Researcher: The target is the SseB protein N-terminal domain-containing protein from Anaerotruncus, possibly just one domain of it.

Target sequence: MNFPGQDKEELLELKQLLKEYRVLRTEQLYRWFSDKDRRVVGNMLSYLRRGGQLVSDPSGSLLALNEPELKKGLDEKRIAAFWVLAGFADRVEYHACGEYPVQLFFFMAGEEYEIVYVPYGNEGMMGALFSQREQSGTHILVIVETPEQIETLEIPGADWFCTVANDGTIQRYLQEESE

Starting minibinder: PPAGFTDEAIDEVADLLLPDPADEKLKKAVKRTLQHMRKHGPNDNFRSPRLKRVVREAWDLLQ

Modeller: Every structure here is computed, and every effect on binding is a prediction, not a measurement.

Researcher: Would N45H, in a binder loop, be considered an affinity-maturing change?

Modeller: No, it erodes predicted affinity. Asn45 hydrogen-bonds to the target's Gln16 and Glu20, and its backbone pairs with that of target His95. Histidine packs against Glu20, Tyr94 and His95 and still bonds to the His95 backbone, but the Gln16 and Glu20 bonds and the backbone pairing go. The ring probably cannot place its polar atoms where the small amide does.

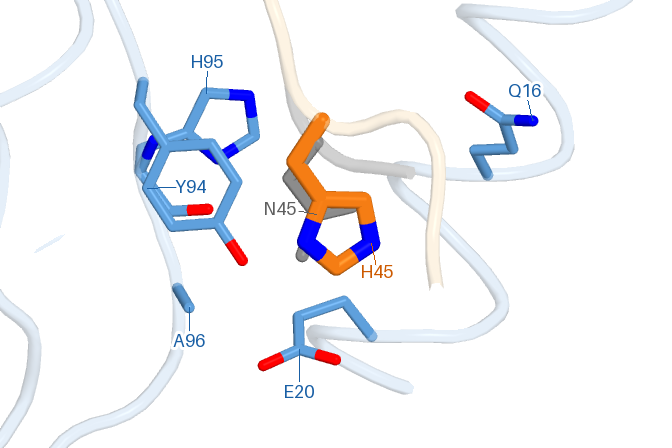
N45H near target Gln16, Glu20 and His95, with the old side chain gray, the new one orange and target residues blue. Each close-up shows one of several predicted models, with close polar atoms joined by dashes; the text follows the consensus of the predictions, so the two can differ.

Researcher: Does R47D, in the same loop, make the binder bind better?

Modeller: No, it is predicted to bind far worse. Arg47 forms a salt bridge with the target's Glu13, lies against Trp32 and Val92, and hydrogen-bonds to the backbone of Ala89, while its own backbone pairs with Glu93. With aspartate, the prediction cannot place the binder reliably. A short acid presumably lacks the reach and brings the wrong charge toward Glu13.

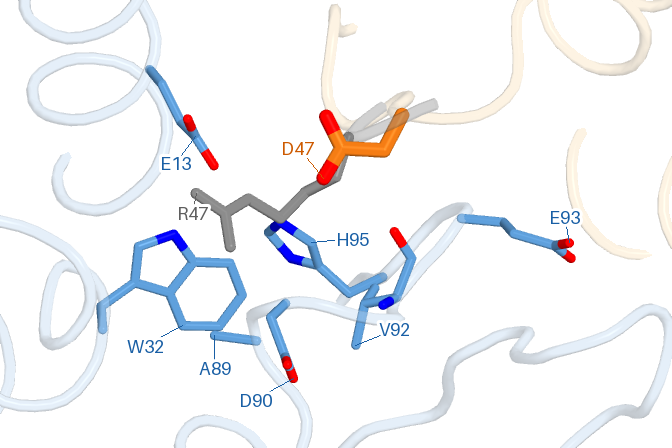
R47D with target Glu13, Trp32, Ala89, Val92 and Glu93.

Researcher: Is binding preserved, improved or reduced following D44E?

Modeller: Preserved, as modelled, so the starting design remains the incumbent. The binder's loop residue Asp44 only grazes target Gln16, and glutamate does the same. Lengthening the side chain while keeping its charge seems to offer nothing.

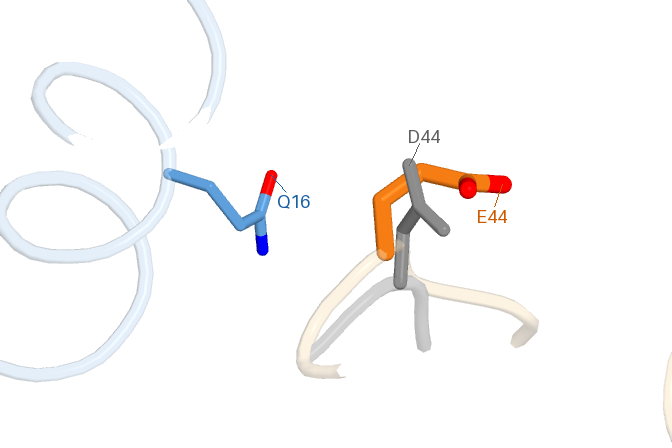
D44E beside target Gln16.

Researcher: How would you tag R47L: better, worse or tie?

Modeller: Worse, by a wide predicted margin, and again no dependable bound arrangement emerges. Leucine could in principle cover target Trp32 and Val92, but it cannot form arginine's salt bridge to Glu13 or its side-chain bond to Ala89. A greasy side chain alone appears insufficient.

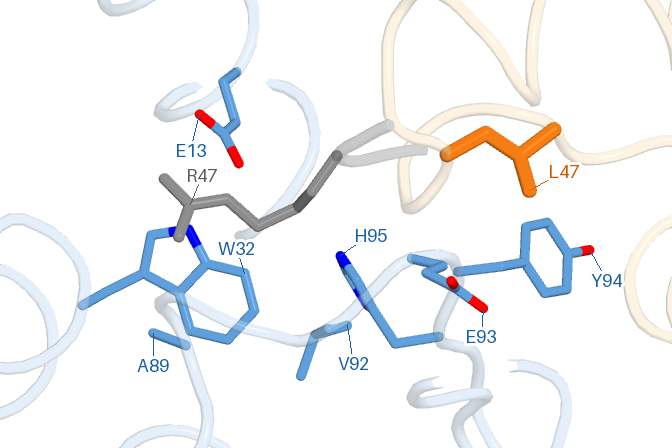
R47L laid onto the earlier design's pose, with target Glu13, Trp32, Ala89 and Val92.

Researcher: If we make L51K, in the binder's third helix, do we lose affinity?

Modeller: Yes, predicted affinity falls. Leu51 rests against the target's Glu93. One might expect lysine to pair with that acid, but it packs against Tyr94 instead and forms no salt bridge. I infer that the nonpolar contact is worth more than an unpaired charge.

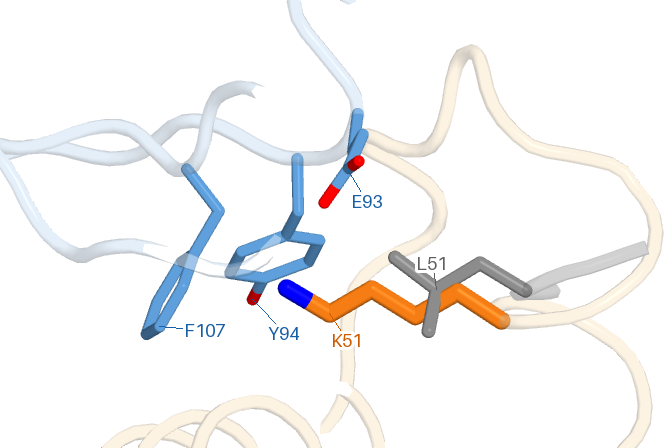
L51K with target Glu93 and Tyr94.

Researcher: Would R32W, in the binder's second helix, bind weaker than the incumbent, or stronger?

Modeller: Weaker, the prediction suggests. Arg32 packs against target Phe107 and forms a salt bridge with Glu112. Tryptophan touches both but loses the charge pair, and binder His36 gains a hydrogen bond to target Tyr94. The large ring may sit awkwardly here, though this design alone cannot separate bulk from charge.

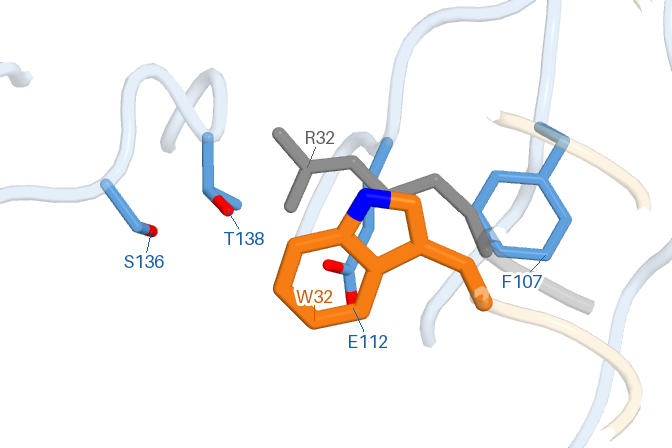
R32W with target Phe107 and Glu112.

Researcher: Would F46W, back in the loop, count as affinity maturation?

Modeller: No, computed affinity declines. The binder's Phe46 packs against target Tyr94, and so does tryptophan. The contacts don't explain the drop, though the larger ring may fit the available space less well.

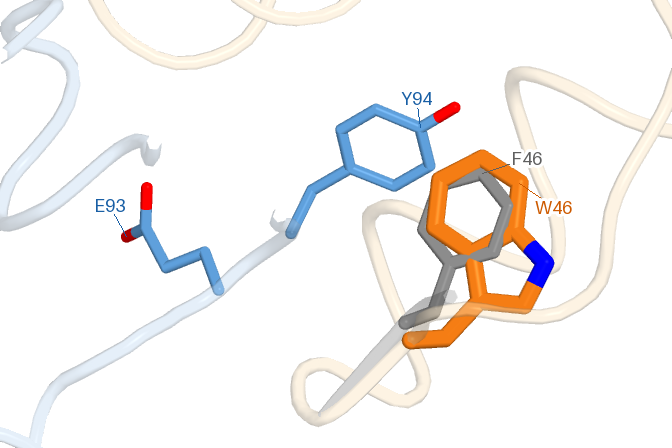
F46W with target Glu93 and Tyr94.

Researcher: Does N45Q improve binding?

Modeller: No, it is expected to bind worse. Glutamine keeps asparagine's hydrogen bonds to target Gln16, Glu20 and His95, and even adds packing against Gln16 and Tyr94. No lost contact accounts for this. Since histidine also does worse, the site may prefer asparagine's compact shape, and glutamine's extra flexibility may be costly to fix in place.

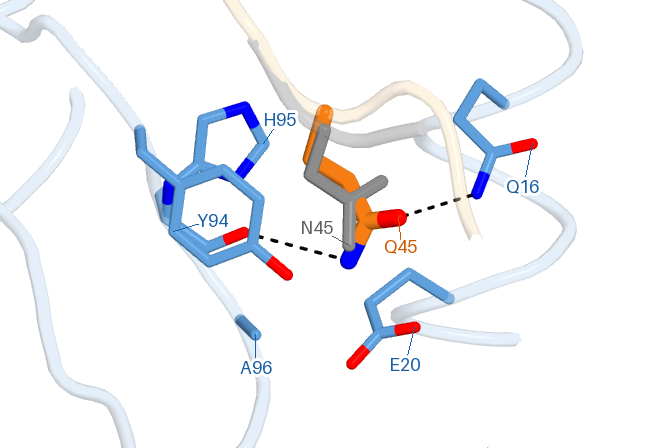
N45Q with target Gln16, Glu20, Tyr94 and His95.

Researcher: After R32A, is binding preserved, improved or reduced?

Modeller: Preserved in the prediction, and the incumbent stays. Alanine still touches target Phe107 but gives up the salt bridge to Glu112, so that bridge looks dispensable. Exposed charge pairs often contribute little, because water solvates both partners well. It also suggests that tryptophan's trouble here is its bulk or shape.

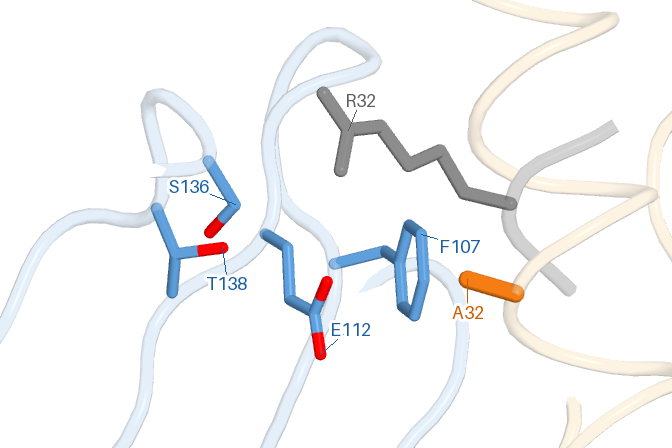
R32A with target Phe107 and Glu112.

Researcher: Is R47Q better, worse or a tie?

Modeller: Far worse, as computed. Glutamine does give a defined complex: it hydrogen-bonds to target Glu13, packs against Trp32, Val92 and Glu93, and keeps the backbone pairing with Glu93. Missing are the salt bridge and the bond to Ala89's backbone. Together with aspartate and leucine, this points to a need for arginine's combination of length, positive charge and hydrogen-bond donors.

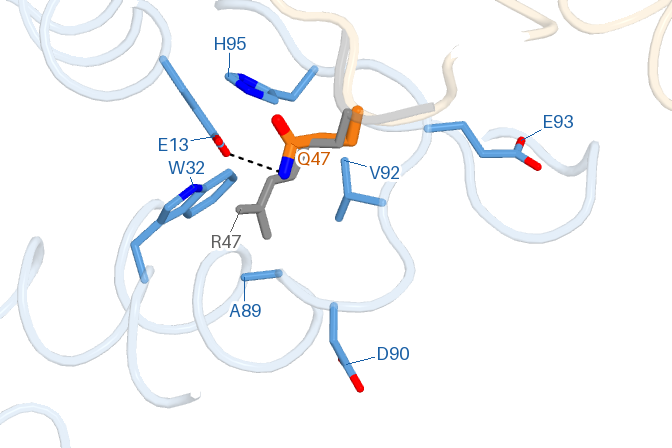
R47Q with target Glu13, Trp32, Ala89, Val92 and Glu93.

Researcher: Do we lose affinity with F46D?

Modeller: Yes, modelled affinity drops. Where phenylalanine packs against target Tyr94, aspartate only brushes it and Glu93. Binder Asn43 also loses its packing on Tyr94, and Asn45 loses its packing on Glu20 and its backbone pairing with His95. New contacts from binder Arg32, His36 and Leu51 do not compensate. The ring may help hold the whole loop in position.

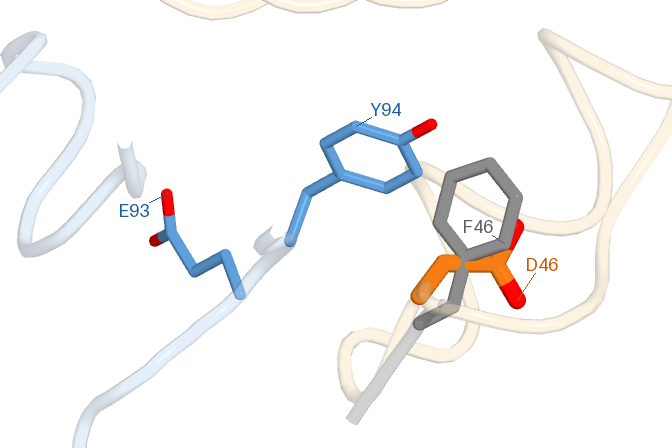
F46D with target Glu93 and Tyr94.

Researcher: Would G4N, in the binder's N-terminal loop, bind weaker than the incumbent, or stronger?

Modeller: Stronger, by prediction, and it becomes the incumbent. Neither glycine nor asparagine makes a lasting contact with the target. Binder His36 gains packing against target Ala96, but that also appears in several losing designs, so the contacts don't explain the gain. An effect on the binder's own conformation is possible.

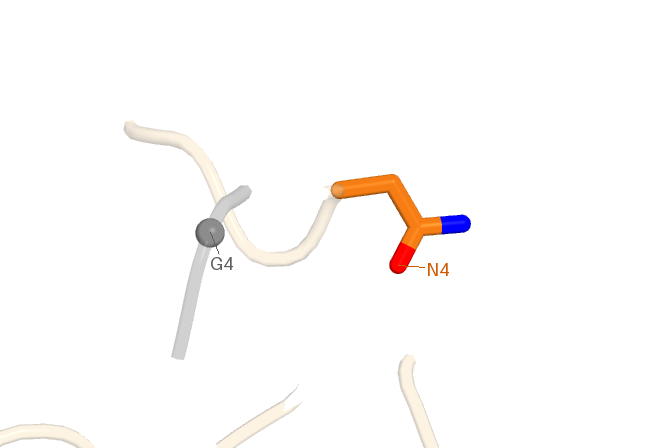
G4N, with no target residue close enough to be drawn.

Researcher: On top of G4N, would D44N mature affinity?

Modeller: Yes, predicted affinity rises, making G4N/D44N the incumbent. Like aspartate, asparagine only skims target Gln16, so no new contact explains it. The target carries nearby acids, including Glu13 and Glu20, and removing a negative charge may ease repulsion. That would fit the tie with glutamate, which keeps the charge.

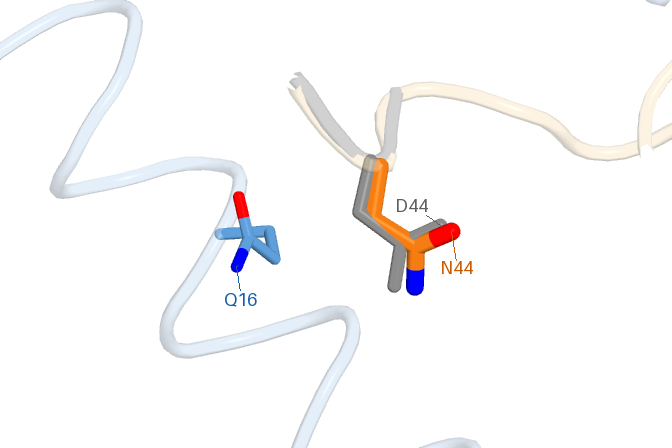
D44N beside target Gln16.

Researcher: Does T33I, in the second helix, make the binder bind better?

Modeller: Yes, computed binding goes up, and the substitution joins the incumbent. Thr33 packs against target Tyr94, while isoleucine reaches both Tyr94 and Phe107. It keeps threonine's branched shape but trades the hydroxyl for more hydrocarbon, which plausibly suits this aromatic patch.

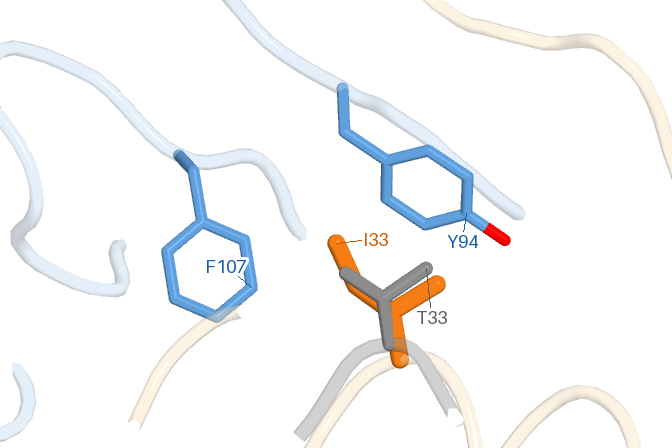
T33I with target Tyr94 and Phe107.

Researcher: With G4N/T33I/D44N in place, is binding preserved, improved or reduced by F46I?

Modeller: Sharply reduced, according to the prediction. Isoleucine still touches target Tyr94, and binder Arg47 adds packing on Glu93. However, binder Ile33 loses Phe107, His40 stops packing on Glu99, and Asn43 stops packing on Tyr94. A branched aliphatic group apparently cannot seat the surrounding residues as the flat ring does.

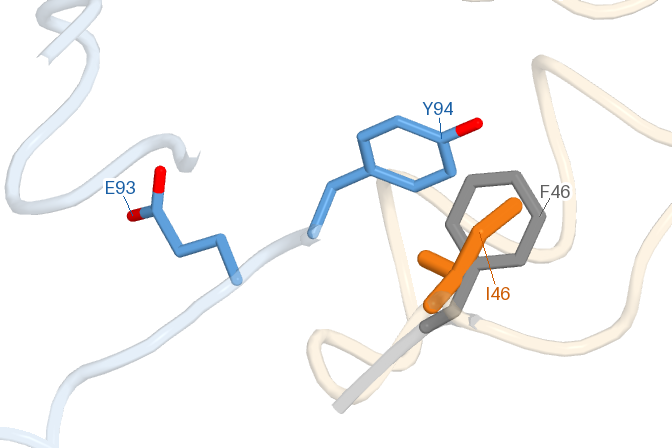
F46I with target Glu93 and Tyr94.

Researcher: And how would you tag F46Q: better, worse or tie?

Modeller: Worse, with a large predicted loss. Glutamine also keeps the contact with target Tyr94, and binder Arg47 again picks up Glu93, but Ile33 loses Phe107 and Asn45 loses its backbone pairing with His95. Since larger, acidic, aliphatic and polar replacements all fall short, phenylalanine's particular shape seems to matter beyond simply touching Tyr94.

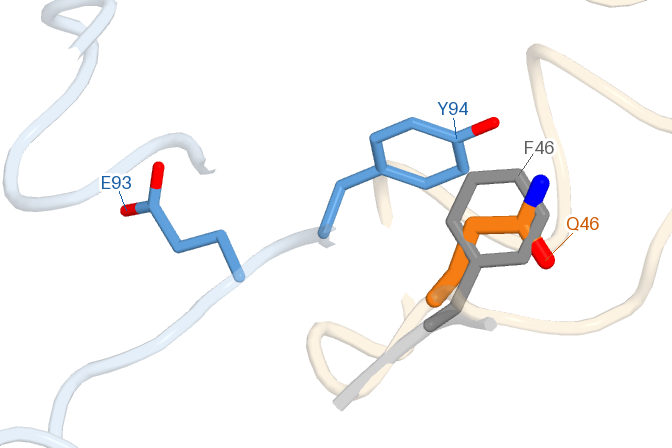
F46Q with target Glu93 and Tyr94.

Researcher: If we make L51M, do we lose affinity?

Modeller: No, predicted affinity is kept, and the incumbent is unchanged. Methionine lies against target Glu93 just as leucine does. Given the loss with lysine, this position seems to accept uncharged, nonpolar side chains of about this size.

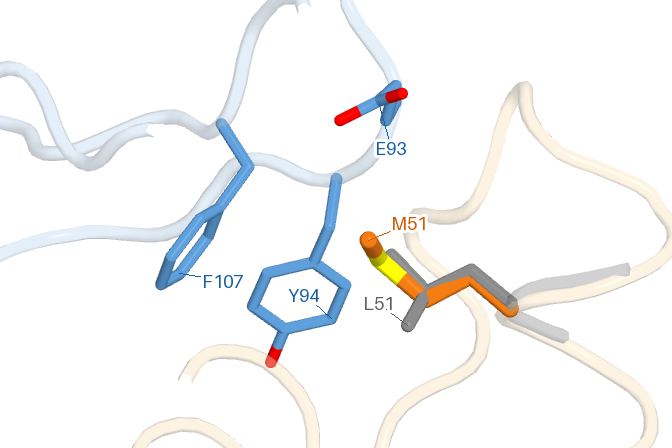
L51M with target Glu93, Tyr94 and Phe107.

Researcher: Which design comes out best overall?

Modeller: G4N/T33I/D44N, which is predicted to bind far better than the starting design, with a confidently modelled interface.

Final sequence: PPANFTDEAIDEVADLLLPDPADEKLKKAVKRILQHMRKHGPNNNFRSPRLKRVVREAWDLLQ

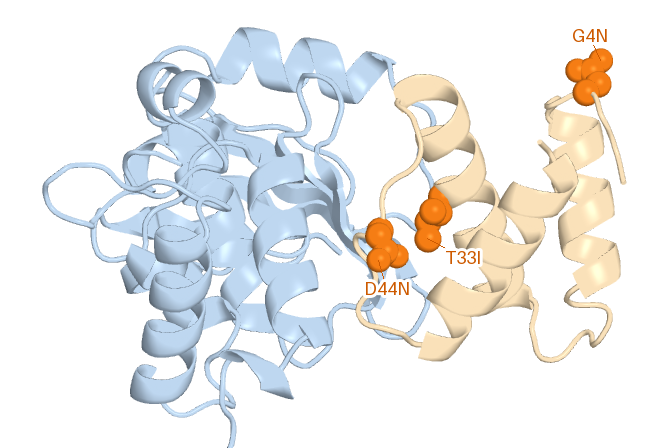
The whole final complex, with the target pale blue, the binder pale orange and the side chains that differ from the start as orange spheres.

Researcher: What does this target want from a binder?

Modeller: The predictions favor a loop that pairs its backbone with the target strand from Glu93 to His95, through binder Asn45, Arg47 and Ser48. They favor arginine at 47 to reach target Glu13 and Ala89, phenylalanine at 46 against Tyr94, and asparagine at 45 bonding to Glu20. Every replacement tried at those positions lowers predicted binding.

Around that loop, they favor isoleucine at binder position 33 against the target's Tyr94 and Phe107, leucine or methionine at 51, and neutral asparagine over an acid at 44. Asparagine at 4 helps for unclear reasons, and position 32 accepts arginine or alanine. Binder Lys25, His36, Lys39, His40 and Asn43 also contact the target, but their importance is untested.

The predictions argue against tryptophan at 32, lysine at 51, and any change to 45, 46 or 47 made on the assumption that keeping the same contacts will keep the same affinity.